# Designing a minibinder against a Rotaria protein

The target is a 3-hydroxyacyl-CoA dehydrogenase C-terminal domain-containing protein from Rotaria.

Target sequence: MFNATENLTFISHQTTMENIQWRTGLRFLNEAARCLEEQIITSPTDGDIGAVFGLGFPPMKGGPFRFIDTYGVSNIVDLMNKHRNTYDERFAPTQLLVDMAKDNKKFYS

Starting binder sequence: SEEEKIEKIPEKYFKKMESSEPFKKFMKALINKDEDEIKKAIKDFKPLKKDMKKELEKVLKKMDDDEAEDSLAKYQTFFIRKFRKIKKKLLS

Here is the predicted structure of the unmutated complex.
């Protein structure tokens, strides 16, 4: 079974494996959301298919946007804010994710 | 610059991948929604991905921790950013 952090980590770390996976995973999810917000990609499907090809996410259930919907957009934003408070502003969630969390929106219906 | 290499290295390897028979198999399997065939086709890229990761690790090691973390995030989204090109091949 794949998860977002499992396919993202190949770099050594200074903390527990769980902490390292969440730091790199949250940065990846945030950057994927930024690509959609800035219209580098035009849909969540665009991003998830790219991740299947490049990072080996599961083809039907995988990808950063599917992961965010499954885990919960508000839960992801809360984790990003927790990491922002612990480390610094590079973990600040994109405005797209913040707005979606407020409205209880998903990328997929 | 080291930052430019983070973009150029995966671009080099993507070009090798997209012109290959495994890429054609990947696209066909994706259209057919055949998860096992998608995994098999992706596995054929393993040697190229291993070489790409080695080149990227050399660049990341020259960076301070903040630069390396930022560059890793950009690398991990490289294939997301290239999806428009992949999508055109799917639809052709």
């Amino acid at each position: 079974m794949f998860n977002a952090t499992e396919n993202l980590t190949f770099i050594s770390h200074q903390t527990t494996m769980e902490n390292i996976q969440w730091r790199t995973g949250l940065r990846f999810l945030n950057e994927a959301a930024r690509c959609l917000e800035e219209q580098i990609i035009t849909s969540p499907t665009d991003g998830d298919i790219g991740a299947v090809f490049g990072l080996g996410f599961p083809p039907m259930k995988g990808g950063p946007f599917r992961f965010i919907d499954t885990y919960g957009v508000s839960n992801i934003v809360d984790l990003m804010n927790k990491h922002r408070n612990t480390y610094d502003e590079r973990f600040a969630p994109t405005q797209l994710l913040v707005d979606m969390a407020k409205d209880n929106k998903k990328f997929y219906s | 610059s080291e930052e430019e290499k983070i973009e150029k290295i995966p671009e080099k390897y993507f070009k090798k991948m997209e012109s290959s028979e495994p890429f054609k198999k990947f696209m066909k399997a994706l259209i057919n929604k055949d998860e096992d065939e998608i995994k098999k086709a992706i596995k054929d890229f393993k040697p190229l991905k291993k070489d790409m990761k080695k080149e990227l690790e050399k660049v990341l090691k020259k960076m301070d921790d903040d630069e390396a973390e930022d560059s890793l995030a950009k690398y991990q989204t490289f294939f997301i950013r290239k999806f428009r090109k992949i999508k055109k091949k799917l639809l052709s």

All structures and binding effects here are computed, and only experiments could confirm them.

## The surface around target Phe28 and Phe53

Mutant 1 makes the swaps E57D, F79V and I80D in the parent, the best design so far, which is initially the starting binder. Binder Glu57 rests on target Phe10, Phe79 on target Phe53 and Gly54, and Ile80 on target Phe28, Ile41 and Gly47. What are these swaps likely to do to binding?

Result: Likely diminish it greatly. The mutant cannot be placed reliably on the target. Burying a charge at position 80 is a plausible cause, though the other swaps may contribute.

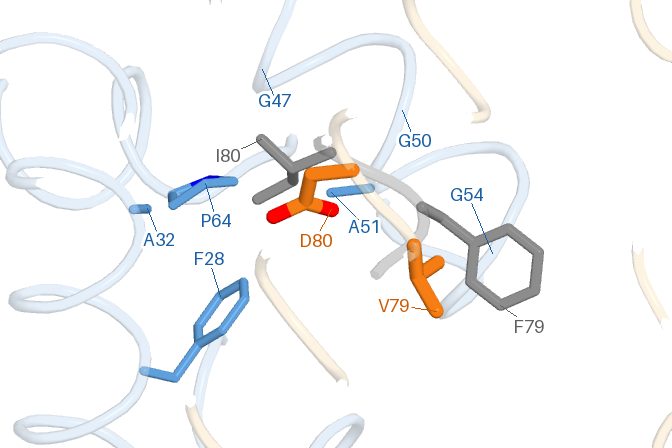
I80D and F79V overlaid on the parent's pose near target Phe28, Gly47 and Gly54, with old side chains grey, new ones orange and target residues blue. Dashes in these pictures mark polar contacts in a single prediction; the text counts only contacts that most of the models share.

Mutant 2 carries I42V and K49T in the binder's third helix. Ile42 grazes target Val52, and Lys49 hydrogen-bonds to the backbone of target Phe53. How would the pair change the interaction?

Result: It likely wouldn't change its strength, so the parent stays. Val42 grazes target Pro59, and Thr49 has no lasting contact. The binder shifts, bringing its Met27 onto target Phe53 and its Asp66 into a salt bridge with target Arg23, which may offset the lost bond.

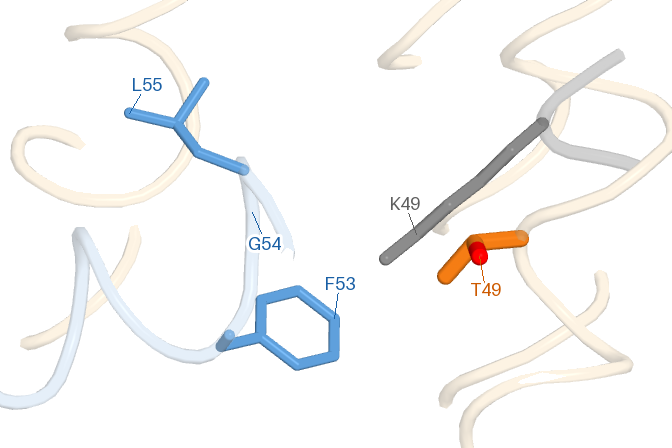
K49T beside target Phe53, Gly54 and Leu55.

Mutant 3 makes M17K in the first helix, where Met17 is among the nonpolar binder residues surrounding target Phe53. If the binder carried this swap, would binding get stronger?

Result: No, it is predicted to weaken sharply, and no dependable pose emerges. Lysine probably puts a charge into the oily pocket that holds the target's ring.

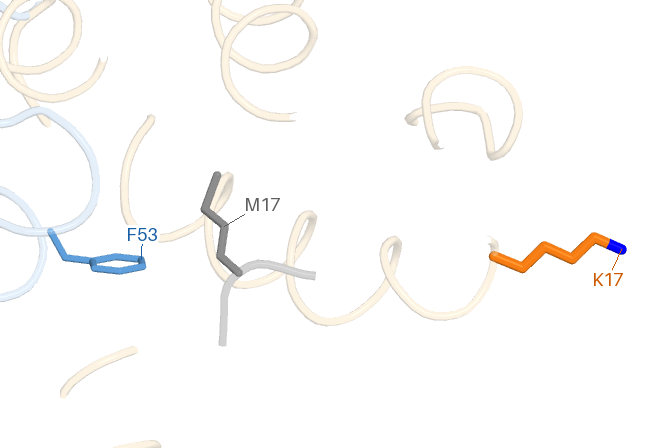
M17K overlaid on the parent's pose beside target Phe53.

Mutant 4 makes I80V in the binder's fourth helix, shortening the side chain that meets target Phe28, Ile41 and Gly47. Does this favour or disfavour binding?

Result: It is predicted to do neither, and the parent is kept. Val80 still reaches target Ile41 and trades the other contacts for target Cys35. The site seems to tolerate a smaller residue that remains hydrophobic.

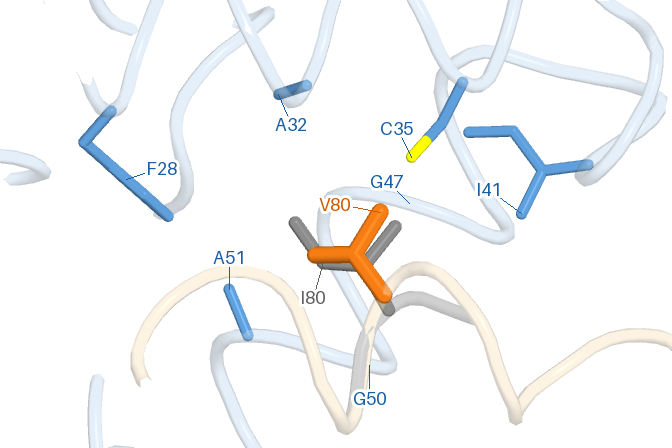
I80V among target Phe28, Cys35, Ile41 and Gly47.

Mutant 5 combines E35N and K49M in the third helix. Binder Glu35 lies against target Pro59, while Lys49 bonds to the backbone of target Phe53. What do these swaps do to the interaction?

Result: Nothing notable; the modelled interaction holds and the parent stays. Asn35 only brushes target Met60, and Met49 target Phe53 and Gly54. Binder Met27 and Leu30 move onto target Phe53 as Met17 leaves it, so repacking may again cover for the missing hydrogen bond.

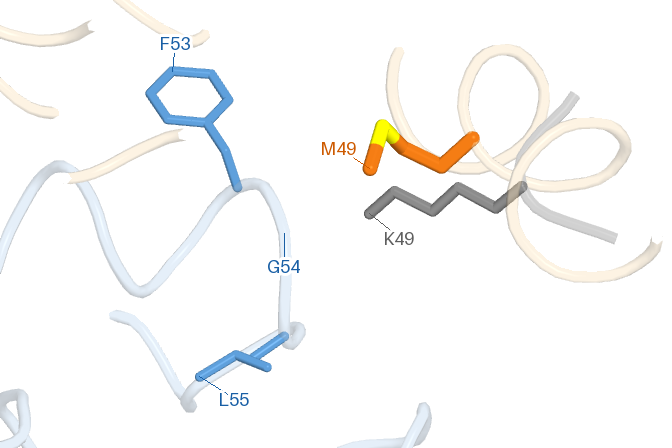
K49M near target Phe53, Gly54 and Leu55.

Mutant 6 makes Q76L in the fourth helix, where binder Gln76 leans on target Phe28. True or false: compared with the parent, this swap changes binding very little?

Result: True, by prediction, and it is not adopted. Leu76 touches target Phe28 and Leu55, but the added hydrophobic contact brings no evident benefit.

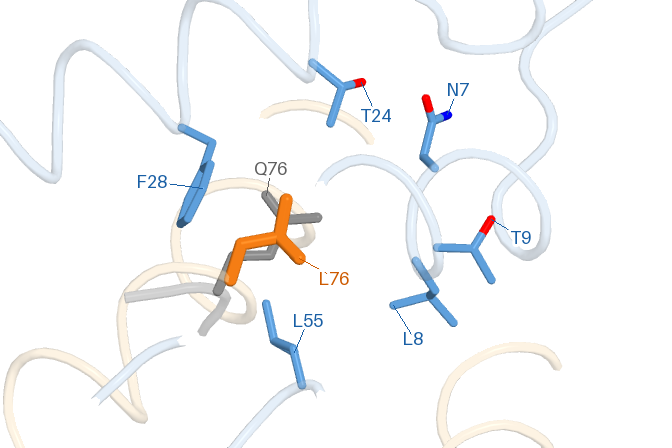
Q76L with target Thr24, Phe28 and Leu55.

Mutant 7 pairs E35L with I80L. Binder Glu35 contacts target Pro59, and Ile80 sits against target Phe28, Ile41 and Gly47. What is the pair likely to do to binding?

Result: Likely diminish it. The pose is too uncertain for contacts to explain the loss, and neither swap can be blamed separately.

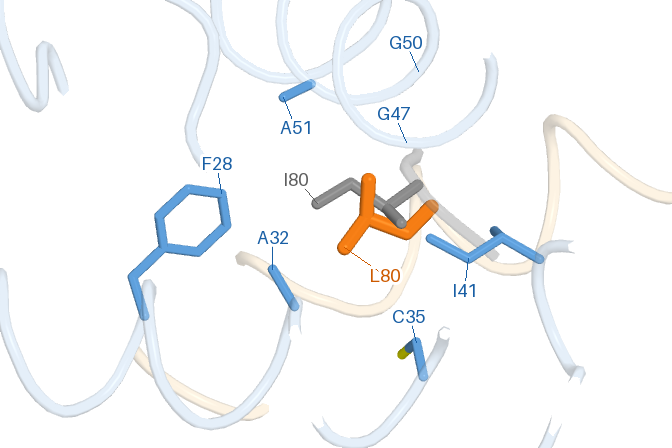
I80L near target Phe28, Ala32, Ile41 and Gly47.

## Around target Arg27, Glu31 and Arg90

Mutant 8 carries D66N and I80D. Binder Asp66 forms a salt bridge with target Arg90, and Ile80 fills the nonpolar site by target Phe28 and Ile41. How would these swaps change the interaction?

Result: They would be expected to weaken it severely, and no reliable pose is found. Both mutants with Asp80 fare badly, suggesting that this site cannot repay the cost of stripping water from a carboxylate, although neither isolates the swap.

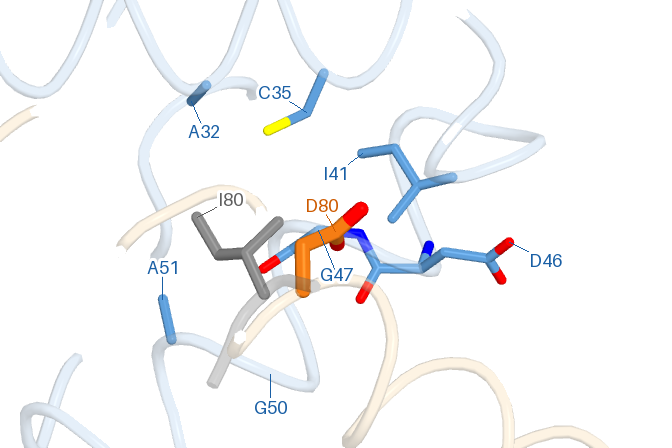
I80D overlaid on the parent's pose near target Ile41, Asp46 and Gly47.

Mutant 9 makes T77K in the fourth helix, where binder Thr77 nestles against target Phe28 and Glu31. If the binder carried this swap, would it bind more strongly?

Result: No, predicted binding weakens instead. Lysine could in principle pair with target Glu31, but there is no trustworthy pose to inspect. A long side chain may fit poorly where compact threonine sits.

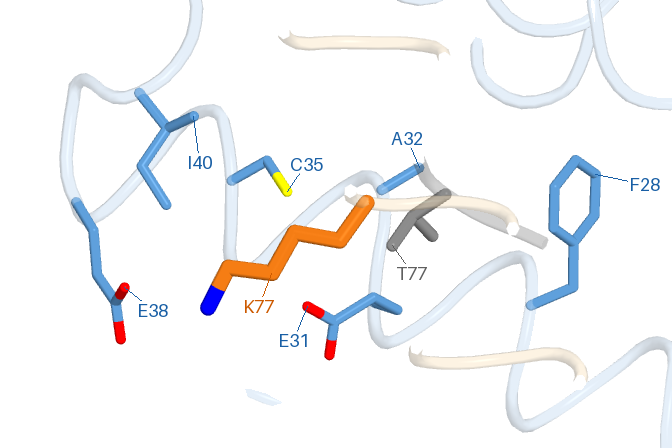
T77K beside target Phe28, Glu31 and Glu38.

Mutant 10 changes neighbours in the fourth helix with L72I and A73N. Binder Leu72 rests on target Thr24, and Ala73 only skims target Arg27 and Glu31. Does the pair favour or disfavour binding?

Result: It favours predicted binding, and this mutant becomes the parent. Ile72 stays on target Thr24, while Asn73 settles against target Arg27. Elsewhere, binder Phe26 gains target Ile49, binder Ile42 gains target Phe53, and binder Lys49 bonds to the backbone of target Val52. Contacts with target Gly47, Pro59 and Met60 are lost. The benefit may come from a snugger fit around target Phe53, but it cannot be assigned to either swap.

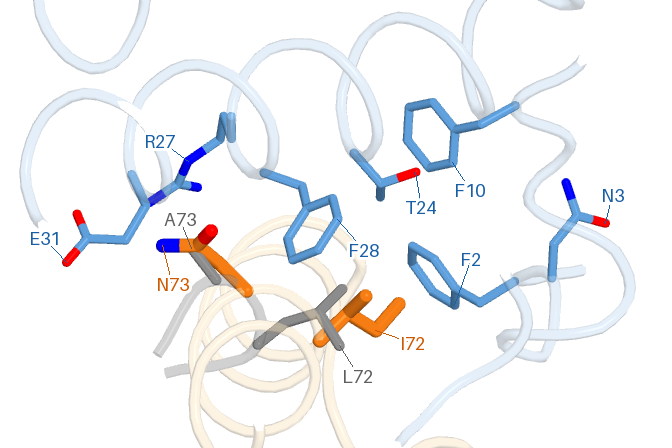
L72I and A73N facing target Thr24, Arg27 and Glu31.

## The target loop around Thr42

Mutant 11 makes R84Q in the fourth helix, where binder Arg84 hydrogen-bonds to the backbone of target Gln39. What does this swap do to the interaction?

Result: It tightens the modelled interaction and joins L72I and A73N in the parent. Gln84 lies against target Ile41 and Asp46, and hydrogen-bonds to both Asp46 and the backbone of target Thr42. The shorter amide, able to donate and accept hydrogen bonds, seems to suit this loop well enough to outweigh lost contacts, including that of binder Asn73 with target Arg27.

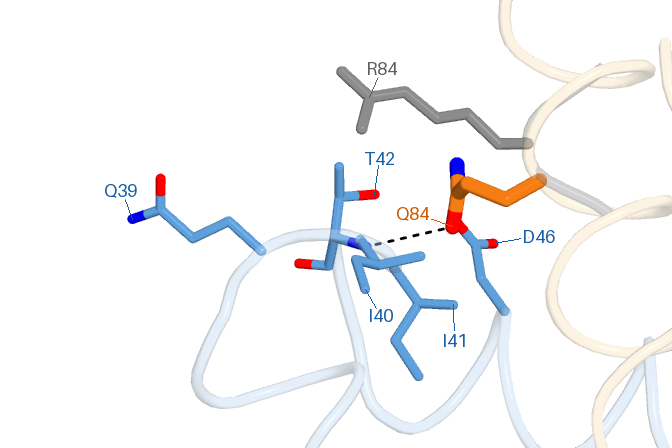
R84Q alongside target Gln39, Ile41, Thr42 and Asp46.

## Target Phe53 and Leu55

Mutant 12 combines M17K and Q76L. In the current parent, Met17 touches target Phe53, and Gln76 touches target Phe28 and Leu55. True or false: the pair changes binding very little?

Result: False; computed binding deteriorates badly, leaving no credible pose. M17K is the likelier cause, since on the earlier parent it is damaging alone while Q76L is neutral.

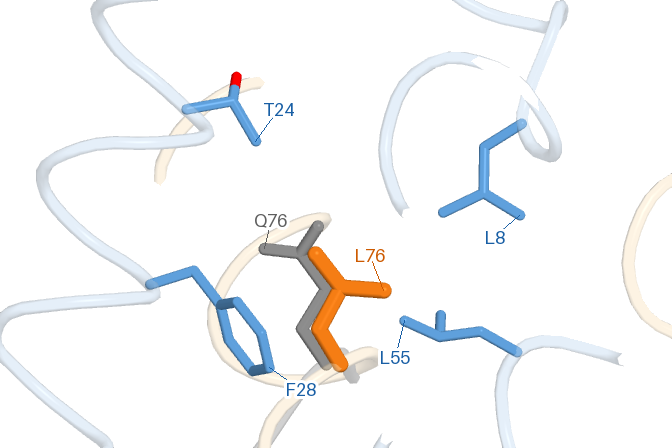
Q76L near target Leu8, Thr24, Phe28 and Leu55.

Mutant 13 puts M17K alone into this parent, again replacing the methionine against target Phe53. What is it likely to do to binding?

Result: Likely diminish it greatly. The pose is again unresolved. M17K is thus enough to account for the previous loss, and the gains in the fourth helix apparently cannot compensate for a charge in this pocket.

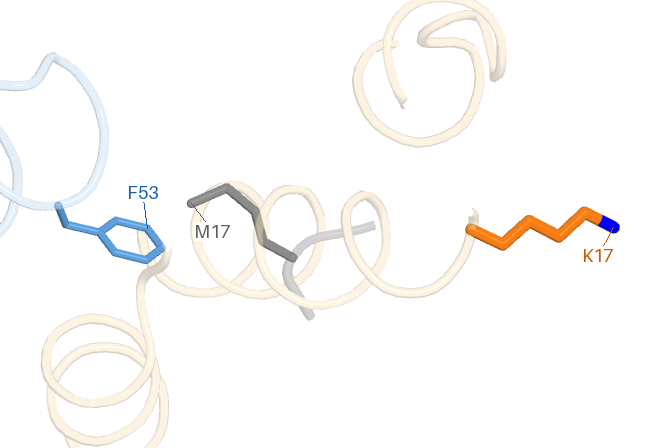
M17K superimposed on the parent's pose next to target Phe53.

## The target helices facing the binder's fourth helix

Mutant 14 makes D65L, replacing a binder aspartate that lies against target Thr15. How would this change the interaction?

Result: It likely wouldn't alter its strength, and the parent stands. Leu65 leans on target Arg23 instead, apparently an even trade.

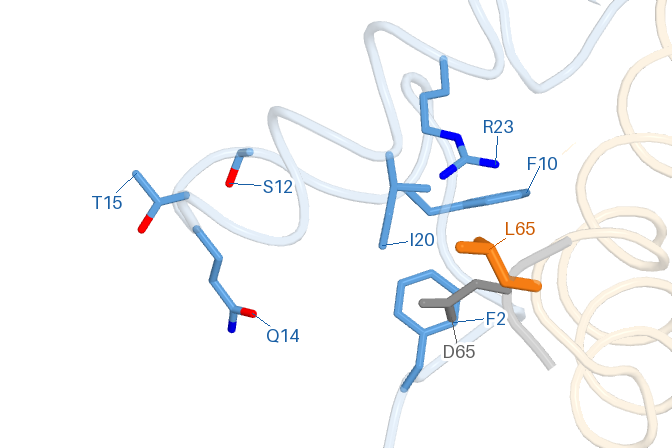
D65L among target Thr15, Ile20 and Arg23.

Mutant 15 combines D65L, T77R and F83Y. Binder Asp65 touches target Thr15, Thr77 touches target Glu31, and Phe83 covers target Asp46, Ile49 and Gly50. If the binder carried all three, would binding get stronger?

Result: No, it is predicted to become much weaker. Leu65 meets target Arg23, Arg77 forms salt bridges with target Glu31 and Glu38, and Tyr83 adds target Phe53. However, binder Phe45, Lys49 and Ile72 lose their packing against target Phe53, Gly54 and Thr24, respectively. Since D65L alone is neutral, extra bulk at position 77, 83 or both may disturb the fit more than the salt bridges help.

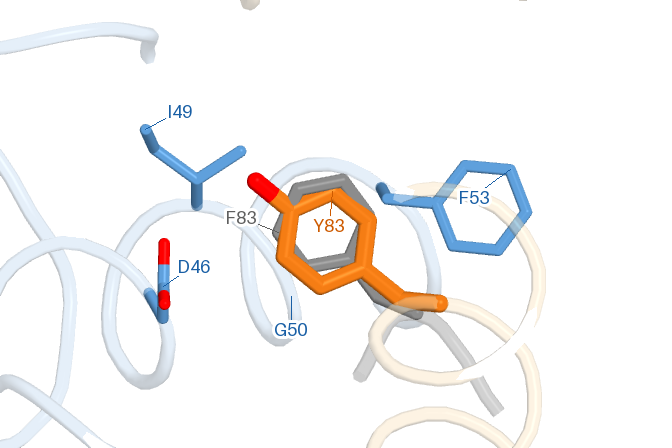
F83Y over target Asp46, Ile49, Gly50 and Phe53.

Mutant 16 carries I42V and D66N. Binder Ile42 now contacts target Val52 and Phe53, while Asp66 forms salt bridges with target Arg23 and Arg90. Do these swaps favour or disfavour binding?

Result: Neither, according to the prediction, so the parent remains. Val42 moves to target Pro59, and Asn66 hydrogen-bonds to the same arginines. A neutral polar group seems sufficient at position 66, which further implicates I80D in mutant 8.

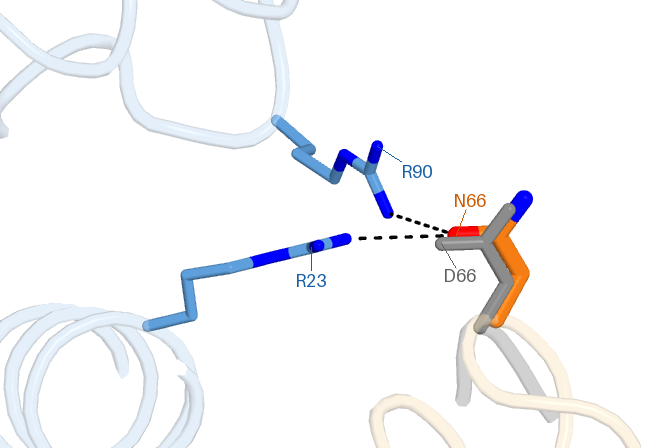
D66N with target Arg23 and Arg90.

Mutant 17 combines I31K, I80L and R81K. Binder Ile31, in the second helix, has no persistent target contact. Ile80 touches target Phe28, Ile41 and Ala51, while Arg81 pairs with target Glu31 and rests on target Ile40. What do these swaps do to the interaction?

Result: They tighten the predicted interaction greatly, and all three are carried forward. Leu80 fits against target Phe28, Ala32, Gly47 and Ala51. Lys81 keeps target Ile40 without the salt bridge, Lys31 makes no lasting contact, and binder Gln84 gains a hydrogen bond to target Thr42. Leucine may better fill the hollow lined by small target residues, but I80L also appears in mutant 7, where predicted binding falls, so the credit belongs to the combination.

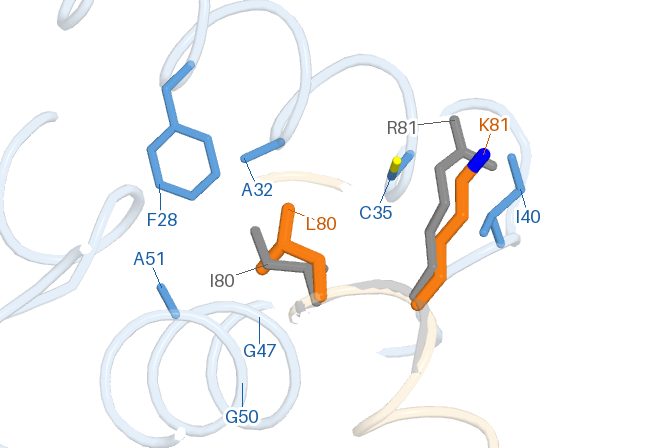
I80L and R81K near target Phe28, Ala32, Ile40, Gly47 and Ala51.

## The whole interface

Mutant 17 is the best design overall. It carries I31K, L72I, A73N, I80L, R81K and R84Q, and is predicted to bind far better than the starting binder, with a confidently modelled interface.

Final binder sequence: SEEEKIEKIPEKYFKKMESSEPFKKFMKALKNKDEDEIKKAIKDFKPLKKDMKKELEKVLKKMDDDEAEDSINKYQTFFLKKFQKIKKKLLS

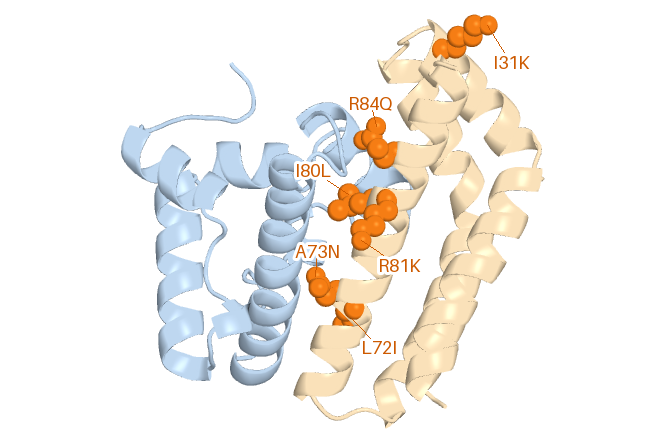
The final complex, with the target pale blue, the binder pale orange and side chains that differ from the start as orange spheres.

The predictions favour a nonpolar pocket around target Phe53, built from binder Phe14, Met17, Phe23, Phe26, Ile42, Phe45, Phe79 and Ile86. They also favour an aliphatic residue at binder position 80, beside target Phe28: valine matches isoleucine, and leucine does best in the company of Lys31 and Lys81. Ile72 and Asn73 help as a pair.

Among polar contacts, the clearest modelled gain is glutamine at binder position 84, bonding to target Thr42 and Asp46. Binder Asp66, Glu69 and Asp70 complement the target's cluster of Arg23, Arg27 and Arg90, and binder Lys87 pairs with target Asp46. Binder positions 42, 49, 65, 66 and 76 accept some substitution.

The predictions argue against lysine at binder positions 17 and 77 and, less directly, aspartate at 80 and the bulkier combination of Arg77 and Tyr83. They favour keeping charge out of the nonpolar sites and preserving close packing over adding salt bridges.